# Minibinder mutants against an IgGFc-binding protein N-terminal domain

The target is the IgGFc-binding protein N-terminal domain-containing protein from Marinimicrobia bacterium.

Target sequence: MIDCDGTYIGGCTNPDGCNYNENILIDDGSCIFPDNYPDNLFNCEQECIYNIDCCNNCDANDSNNCTLDANQNCIYDLEVFLCGVSYPSSQQVIFTVCSNSNTSISAYQFSLNALNFDIIEVMPGNDAIQAGMQNYDNSNQSAIIFSYSGNFIPSSPNIKLATFRGNYTNANGLIEIIPSYGQNGSISFANSNAEELSFLITNTEWSQIPND

Starting binder: LDDEDGIRRERKTVEDEDGDEAVVVVEVDLKRGKIRLIVGDEDDDDLDDEDEDDDDVIVVEDPYNSPVEVAKFIMEQLENLPEQVREVLRRKR

A model of the two together, with the target as the first chain:
């Protein structure tokens, strides 16, 4: 392309760019690439071009997929789910988050969201307390739970990880386990060998919250 | 009491090479991001510390970034802890 002064118009000259134009001769640094370029894992709609494995990894290499059981279901190191709801008052609710874990858990972080739910307090679940862990989140809005003394929760079903107490009014909908708040927010779990754990989250529909 | 907001405490018993036990109080200052390791004997019930002498206190910065990184940090600190405790107890004698 040539502008009205006879100067070539700049643009993306790299054919891997999402805004590539074969008629442009001058690279002006404006190329927009798929996520994870140059690994070629995503298209320009930012969609994985391979099958996403059961650990939600986008790659062309089957060697880092999760293990499958005989029924073709993913096997994770642990599952995370809502296991309890209690009502200390007509306007407050306590959600308990549990895990079934195939390994020890030494550190973890996440938060919880639901419609019209405002977190007041996040505490370690009873199994974390019994193990000697504390919530190290200063804002009291997330579970950031571990022990500086090196205590951990042994592998077990129905581990009580955390409780979320808050104000809750007239809500029906999805209760979601979400990333912890802050710059380094994530959903993440580590075992007593400091290995990152794979996990499955089961979110929950709840419609039993009292209407005030 | 409530004027210690942002201070968390854990206790750990550590054996030295002679089989003697010591108590380490891990005091975490969440506002400053610092960890104090306060060392006493297993028989020392007055670790509630009127003495701010640095000889029995080890200060470590908390580099919290993620569960994996904090777990690595803790493993490293625990490997070093028996020697650190023995050194502090030797100085207190």
């Amino acid at each position: 392309m040539i502008d009205c002064d006879g100067t070539y118009i700049g643009g993306c000259t790299n054919p891997d760019g999402c805004n590539y134009n074969e008629n442009i001769l001058i690279d002006d640094g404006s190329c927009i690439f798929p996520d994870n370029y140059p690994d070629n894992l995503f298209n320009c709609e930012q969609e994985c071009i391979y099958n996403i494995d059961c650990c939600n990894n986008c790659d062309a290499n089957d060697s880092n997929n999760c293990t499958l059981d005989a029924n073709q279901n993913c096997i994770y190191d642990l599952e995370v789910f809502l296991c309890g709801v209690s009502y200390p008052s007509s306007q407050q609710v306590i959600f308990t988050v549990c895990s079934n874990s195939n390994t020890s858990i030494s550190a973890y972080q996440f938060s919880l969201n639901a419609l019209n739910f405002d977190i007041i307090e996040v505490m370690p679940g009873n199994d974390a307390i019994q193990a000697g862990m504390q919530n190290y989140d200063n804002s009291n809005q997330s579970a950031i739970i571990f022990s500086y003394s090196g205590n951990f929760i042994p592998s077990s079903p129905n581990i009580k990880l955390a409780t979320f107490r808050g104000n809750y009014t007239n809500a029906n909908g999805l209760i979601e386990i979400i990333p912890s708040y802050g710059q380094n927010g994530s959903i993440s779990f580590a075992n007593s060998n400091a290995e990152e754990l794979s996990f499955l989250i089961t979110n929950t529909e709840w419609s039993q919250i009292p209407n005030d | 009491l409530d004027d210690e907001d942002g201070i968390r405490r854990e206790r750990k018993t550590v054996e030295d090479e002679d089989g003697d036990e010591a108590v380490v109080v891990v005091e975490v200052d969440l506002k400053r991001g610092k960890i104090r390791l306060i060392v006493g004997d297993e028989d020392d019930d007055d670790l509630d510390d009127e003495d701010e002498d640095d000889d029995d206190v080890i200060v470590v910065e908390d580099p919290y970034n993620s569960p994996v990184e904090v777990a690595k940090f803790i493993m490293e600190q625990l490997e070093n802890l028996p020697e650190q405790v023995r050194e502090v107890l030797r100085r207190k004698r």

Nothing here is measured in the lab: all structures and effects on binding are computed predictions.

## The strands and the aromatic patch

The first mutant combines K12R, L30Q and D55E in the binder, and the modelled interaction gets weaker. On the first strand, R12 hydrogen-bonds to the backbone of target S149, as the lysine did. Loop residue L30 lay against target Y136 and N138, and glutamine adds hydrogen bonds to both. Position 55 has no lasting contact either way. The contacts don't explain the loss, and the starting design remains the running best.

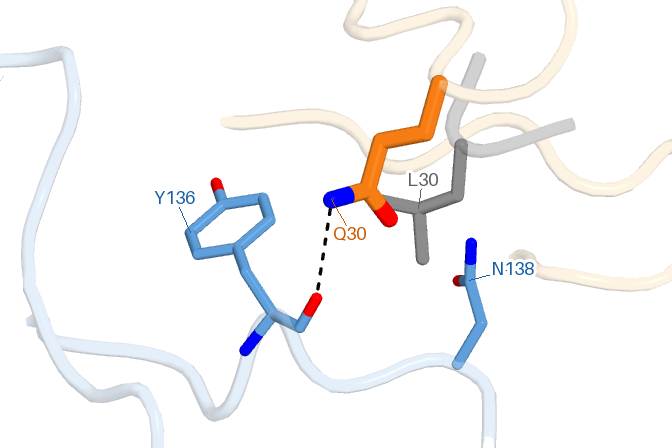
L30Q beside target Y136 and N138, with the old side chain gray, the new one orange and target residues blue. In every panel, a dashed line is a polar contact in that particular model; a bond that most other predictions lack is treated as absent in the text.

With K12R alone, the binder is far less likely to bind, by the model. Lysine reached target S149, but the arginine mutant has no reliably predicted pose, so its contacts can't tell us why.

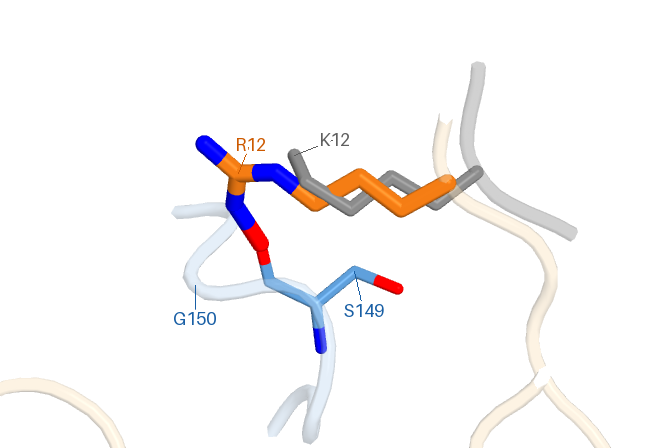
K12R with target S149 and G150.

E10S, V26F and P67V together make the modelled interaction stronger. On the first strand, serine gives up the glutamate's hydrogen bonds to target S147, Y148 and S149, keeps one to Y136 and adds Q134. On the second strand, V26 touched only target Y148, whereas phenylalanine reaches Y136, F146 and Y148, a natural aromatic match. In the helix, V67 keeps the proline's contacts with target A107, Y108, Q109 and S188. It also forms a backbone hydrogen bond to Q109, plausibly using the amide hydrogen that proline lacks. The credit can't be divided here, and all three mutations carry forward into the new running best.

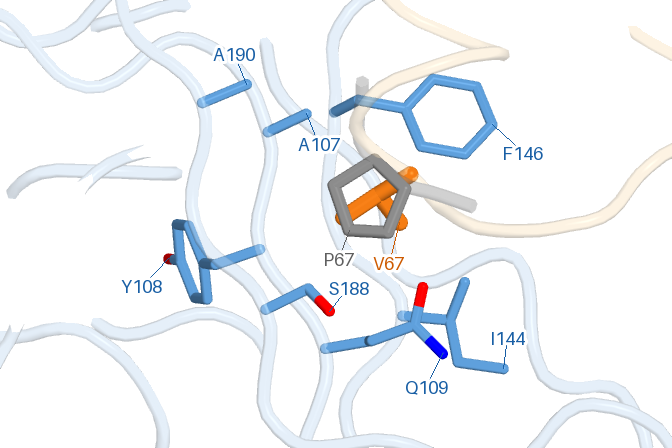
P67V among target A107, Y108, Q109, F146 and S188.

The modelled interaction gets weaker when K12P, F26I and V67I are added. P12 still touches target Y148 but loses the lysine's hydrogen bond to S149, and proline generally suits strands poorly. I26 keeps only Y148 of the three aromatics. I67 has the same neighbours as valine but lacks the backbone bond to target Q109. Any of these could be responsible.

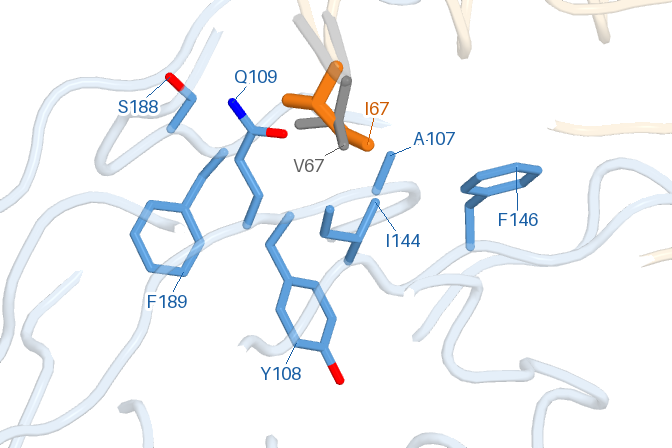
V67I among target A107, Y108, Q109 and S188.

I74M leaves the modelled interaction about the same. This helix position lay against target F146 and Y148. Methionine retains only Y148, while binder R11 gains a backbone hydrogen bond to that tyrosine. A flexible hydrophobic side chain seems acceptable, but isoleucine stays.

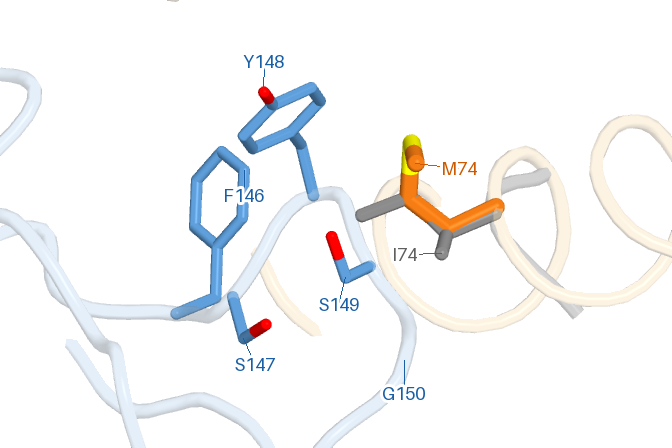
I74M near target F146 and Y148.

## The helix and the flanking loops

A mutant with L30W, V70W and A71V is much less likely to bind, by the model. L30 rested on target D137, whereas tryptophan lies against Q109 and I144 and bonds to the backbone of Y181. In the helix, W70 still meets target F146, and V71 adds A107 to the alanine's contact with A194. Elsewhere, the hydrogen bonds from binder K12 to target S149 and binder Y64 to target Q109 disappear. Enlarging three interface residues at once may crowd the fit.

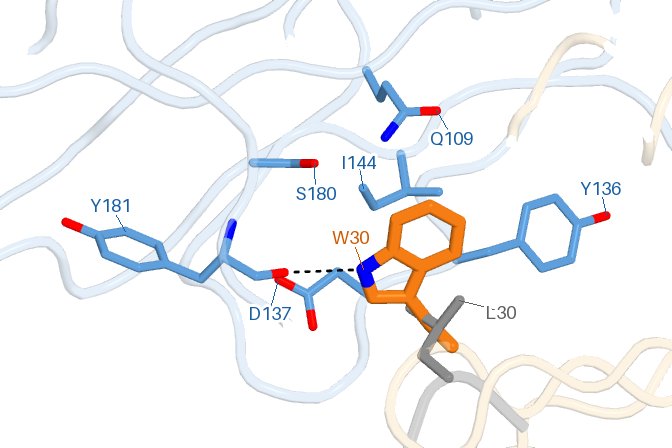
L30W with target Q109, D137, I144 and Y181.

For G6Q, S66L and K72R, the modelled interaction gets far weaker. Glycine's backbone bonded to target N138, which Q6 only grazes. Position 66, just before the helix, makes glancing contacts as either residue, and R72 largely slips off target A194. Binder Y64 and V67 also lose their hydrogen bonds to target Q109, and Y64 its backbone bond to N184. I suspect the start of the helix is unseated, though losing glycine's flexibility could matter too.

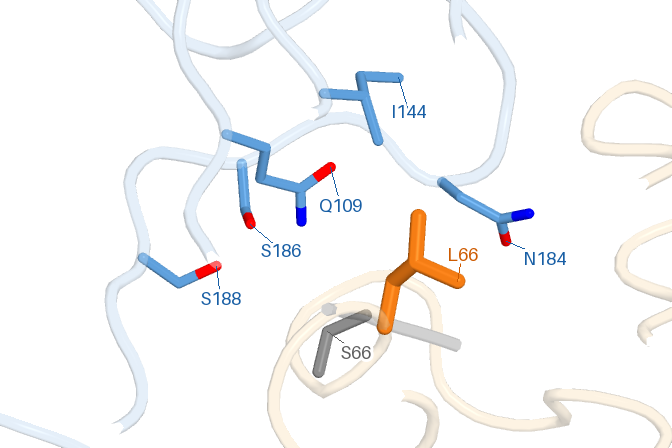
S66L near target Q109, I144, N184, S186 and S188.

Next come S10L, K12F and M75Y, and the modelled interaction weakens. Leucine keeps contact with target Y148 but cannot make the serine's hydrogen bonds to Q134 and Y136. F12 loses the lysine's hold on Y148 and S149. In the helix, M75 touched target N193, while tyrosine lies along G150, S192 and A194 and bonds to the G150 backbone. The lost polar contacts on the strand may outweigh that gain.

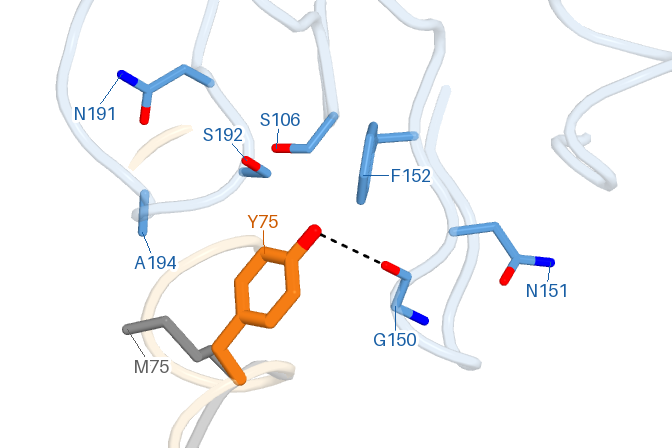
M75Y among target G150, S192 and A194.

Combining M75Y with D3E and V68G also leaves the binder less likely to bind, by the model. Y75 again bonds to the backbone of target G150, while loop position 3 only skims N138, before and after. V68 leaned on target E196, a contact that glycine gives up, and glycine also tends to destabilize helices. That is a plausible cause, but both tyrosine mutants do worse, so Y75 may contribute.

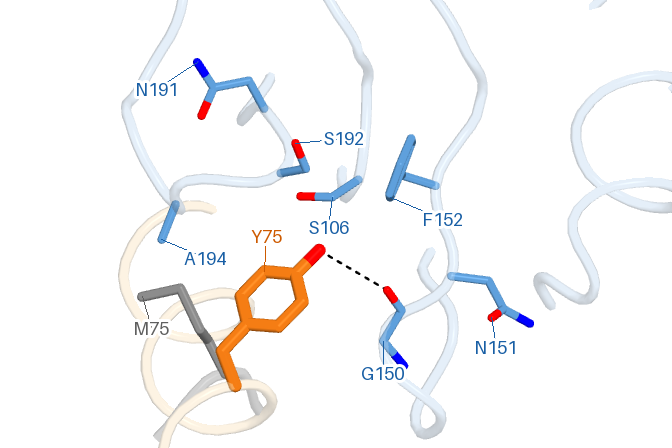
M75Y among target S106, G150 and S192.

R8I, N65S and K72Y produce no real change in the modelled interaction. On the first strand, I8 loses the arginine's hydrogen bond to the backbone of target N135 but still lies against Y136 and N138. Position 65 stays at the fringe of target N184, and Y72 rests on A194 as lysine did. Unless effects cancel, neither positive charge seems essential. None of the three is kept.

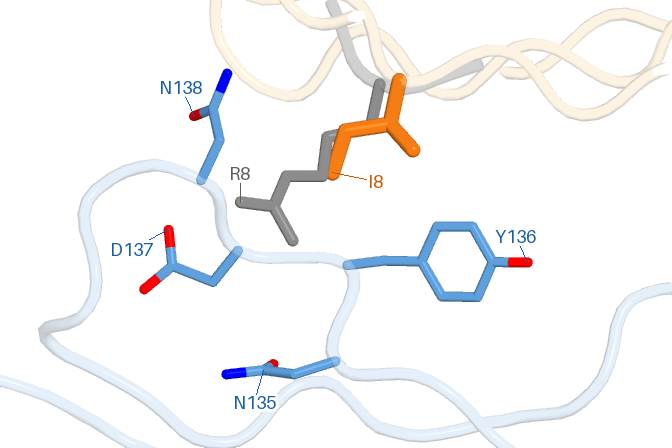
R8I beside target N135, Y136 and N138.

With S66E, the design is about as likely to bind as the running best, by the model. Serine and glutamate both just brush target Q109, S186 and S188, so the charge probably has room to face solvent. Serine stays.

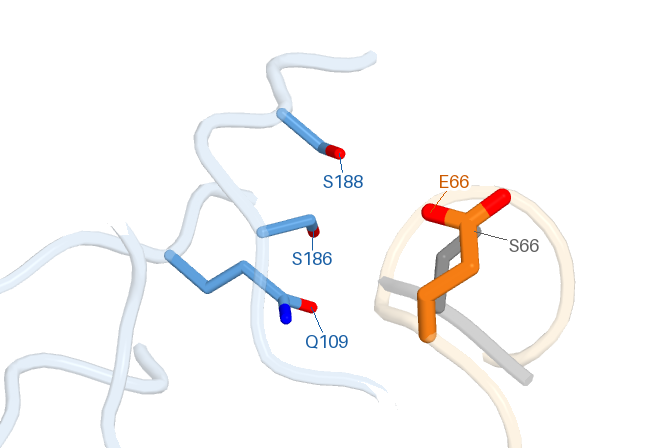
S66E near target Q109, S186 and S188.

## The second strand and its adjoining loop

K31A makes the modelled interaction stronger. The lysine, in the loop after the second strand, had no persistent contact, and alanine only grazes target Q183. The main changes are elsewhere. Binder R8 gains a hydrogen bond to the backbone of target Y136 and, through its own backbone, one to Y148, while binder V68 picks up target A190. R8 leaves N138, and binder Y64 loses its bond to target Q109. The effect is presumably indirect, perhaps letting the binder settle differently. K31A joins the running best.

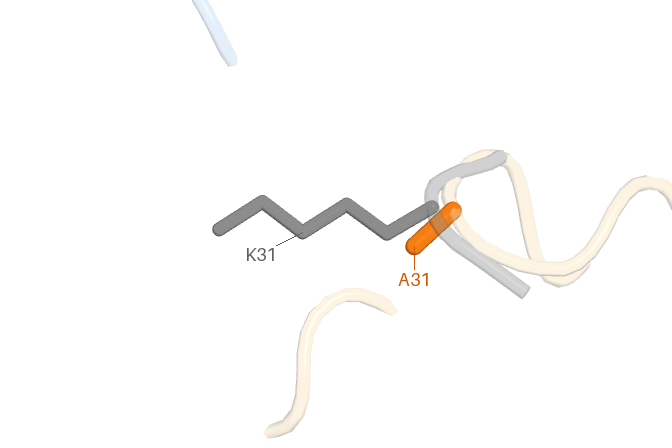
K31A, with no target residue close enough to be drawn.

Reverting position 26 with F26V weakens the modelled interaction. In this pose, both residues touch only target Y148. Binder R8 loses its new bonds, and binder V28 loses a backbone bond to Y148, while binder S10 regains its bonds to target Q134 and Y136. This single mutation shows that phenylalanine is favored here, probably because its broad ring covers the tyrosine better.

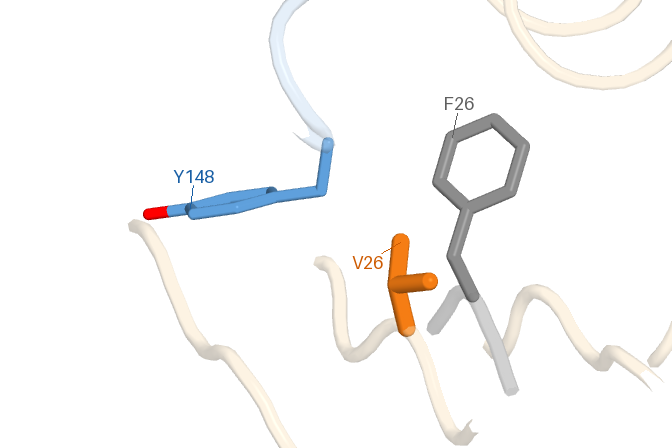
F26V beside target Y148.

L30Q on its own leaves the modelled interaction essentially unchanged and is not kept. Leucine touched target D137 and I144. Glutamine gives up I144 but hydrogen-bonds to D137 and the backbone of N138, apparently an even trade. Binder R8, V28 and S10 swap bonds just as they did with F26V, so that rearrangement need not be costly in itself.

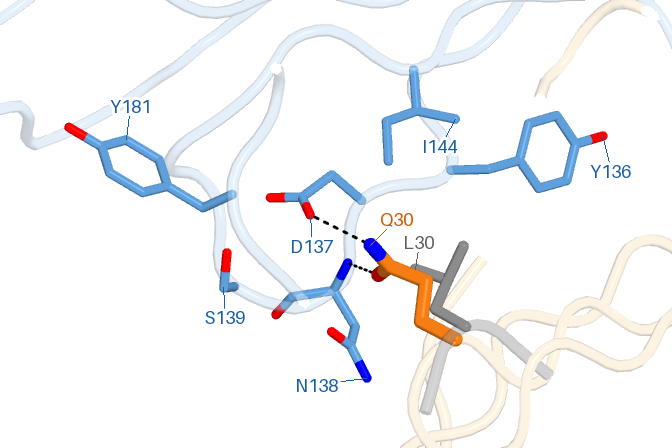
L30Q with target D137, N138 and I144.

## Loops and strands across the interface

Changing the loop before the helix with Y64Q, N65L and S66H makes the binder far less likely to bind, by the model. Q64 loses the tyrosine's backbone hydrogen bond to target N184, and L65 remains marginal. H66 contacts N184 and S186 more firmly than serine did. Farther away, binder V28 shifts from target Y136 to Y148, and binder L30 gains a backbone bond to N184. The loop may help position the whole binder, but no single mutation can be blamed.

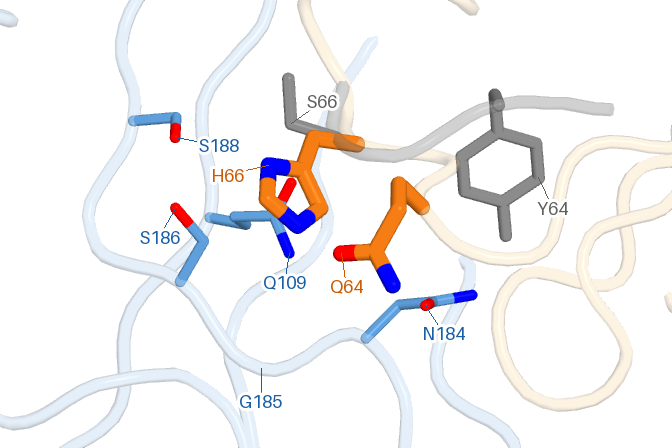
Y64Q and S66H near target Q109, N184, S186 and S188.

The modelled interaction gets weaker with F26V, L30Q and D45E. V26 still touches target Y148, Q30 again trades I144 for bonds to D137 and N138, and loop position 45 stays clear of the target. Given the single mutants, losing the phenylalanine is the likeliest cause.

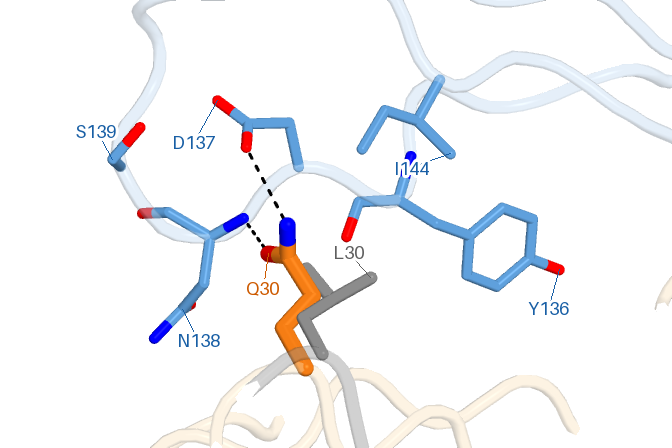
L30Q among target Y136, D137, N138 and I144.

K12R, made on the running best, has no appreciable effect on the modelled interaction and is not kept. Here the lysine has no stable contact, and arginine only skims target S149. The same mutation was very damaging in the starting design, perhaps because position 12 was then part of the interface.

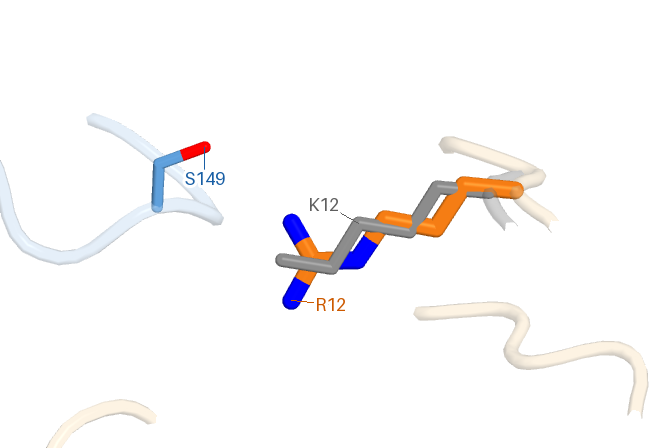
K12R near target S149.

With R9M, K72R and L78M, the binder becomes less likely to bind, by the model. On the first strand, M9 loses the arginine's faint contact with target Y148. In the helix, R72 again loosens from target A194, while M78 meets S149 as leucine did. Binder R8, V28 and S10 make their familiar swap. These modest changes don't identify a cause, although both mutants containing K72R fare worse.

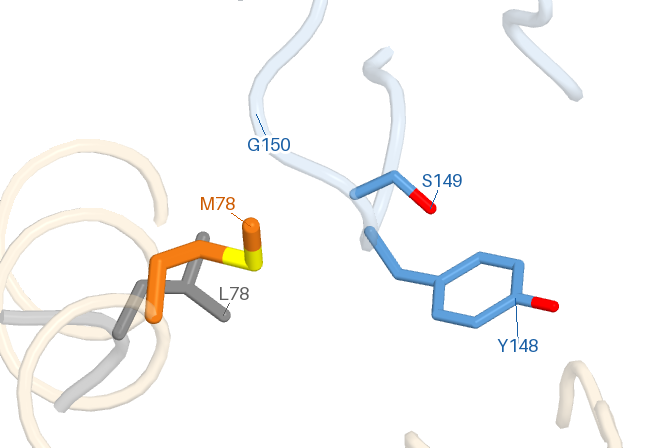
L78M near target Y148, S149 and G150.

## What the target wants

The best design overall carries E10S, V26F, K31A and P67V. It is far more likely to bind than the start, by the model, and its interface is predicted with confidence.

Final binder: LDDEDGIRRSRKTVEDEDGDEAVVVFEVDLARGKIRLIVGDEDDDDLDDEDEDDDDVIVVEDPYNSVVEVAKFIMEQLENLPEQVREVLRRKR

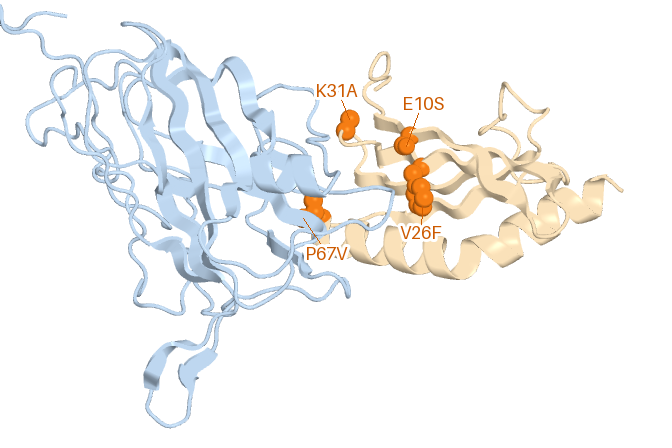
The final complex, with the target pale blue, the binder pale orange and side chains that differ from the start as orange spheres.

The predictions favor hydrophobic cover for the target's aromatic patch of Y136, F146 and Y148, supplied by binder F26, V28, V70 and I74. The aromatic ring at 26 has the most direct support, while 74 also accepts methionine. Binder R8 and a small, polar S10 line this patch, and position 30 takes leucine or glutamine beside target D137. Alanine is favored over lysine at 31.

Along the helix, the predictions favor compact side chains: V67 against target A107, Y108, Q109 and S188, V68 against A190 and E196, and A71 against A194. Longer binder residues K72, M75 and L78 reach target A194, N193 and S149. Backbone hydrogen bonds from binder V67 to target Q109 and from binder Y64 to target N184 look worth preserving.

The clearest thing to avoid is shrinking F26. Combinations that add bulk at 30, 70 and 71, rebuild the loop at 64–66, put glycine in the helix, or include R72 or Y75 are also disfavored, though their individual effects are unresolved. New hydrogen bonds alone are a poor guide, since several mutants gain them with no predicted benefit.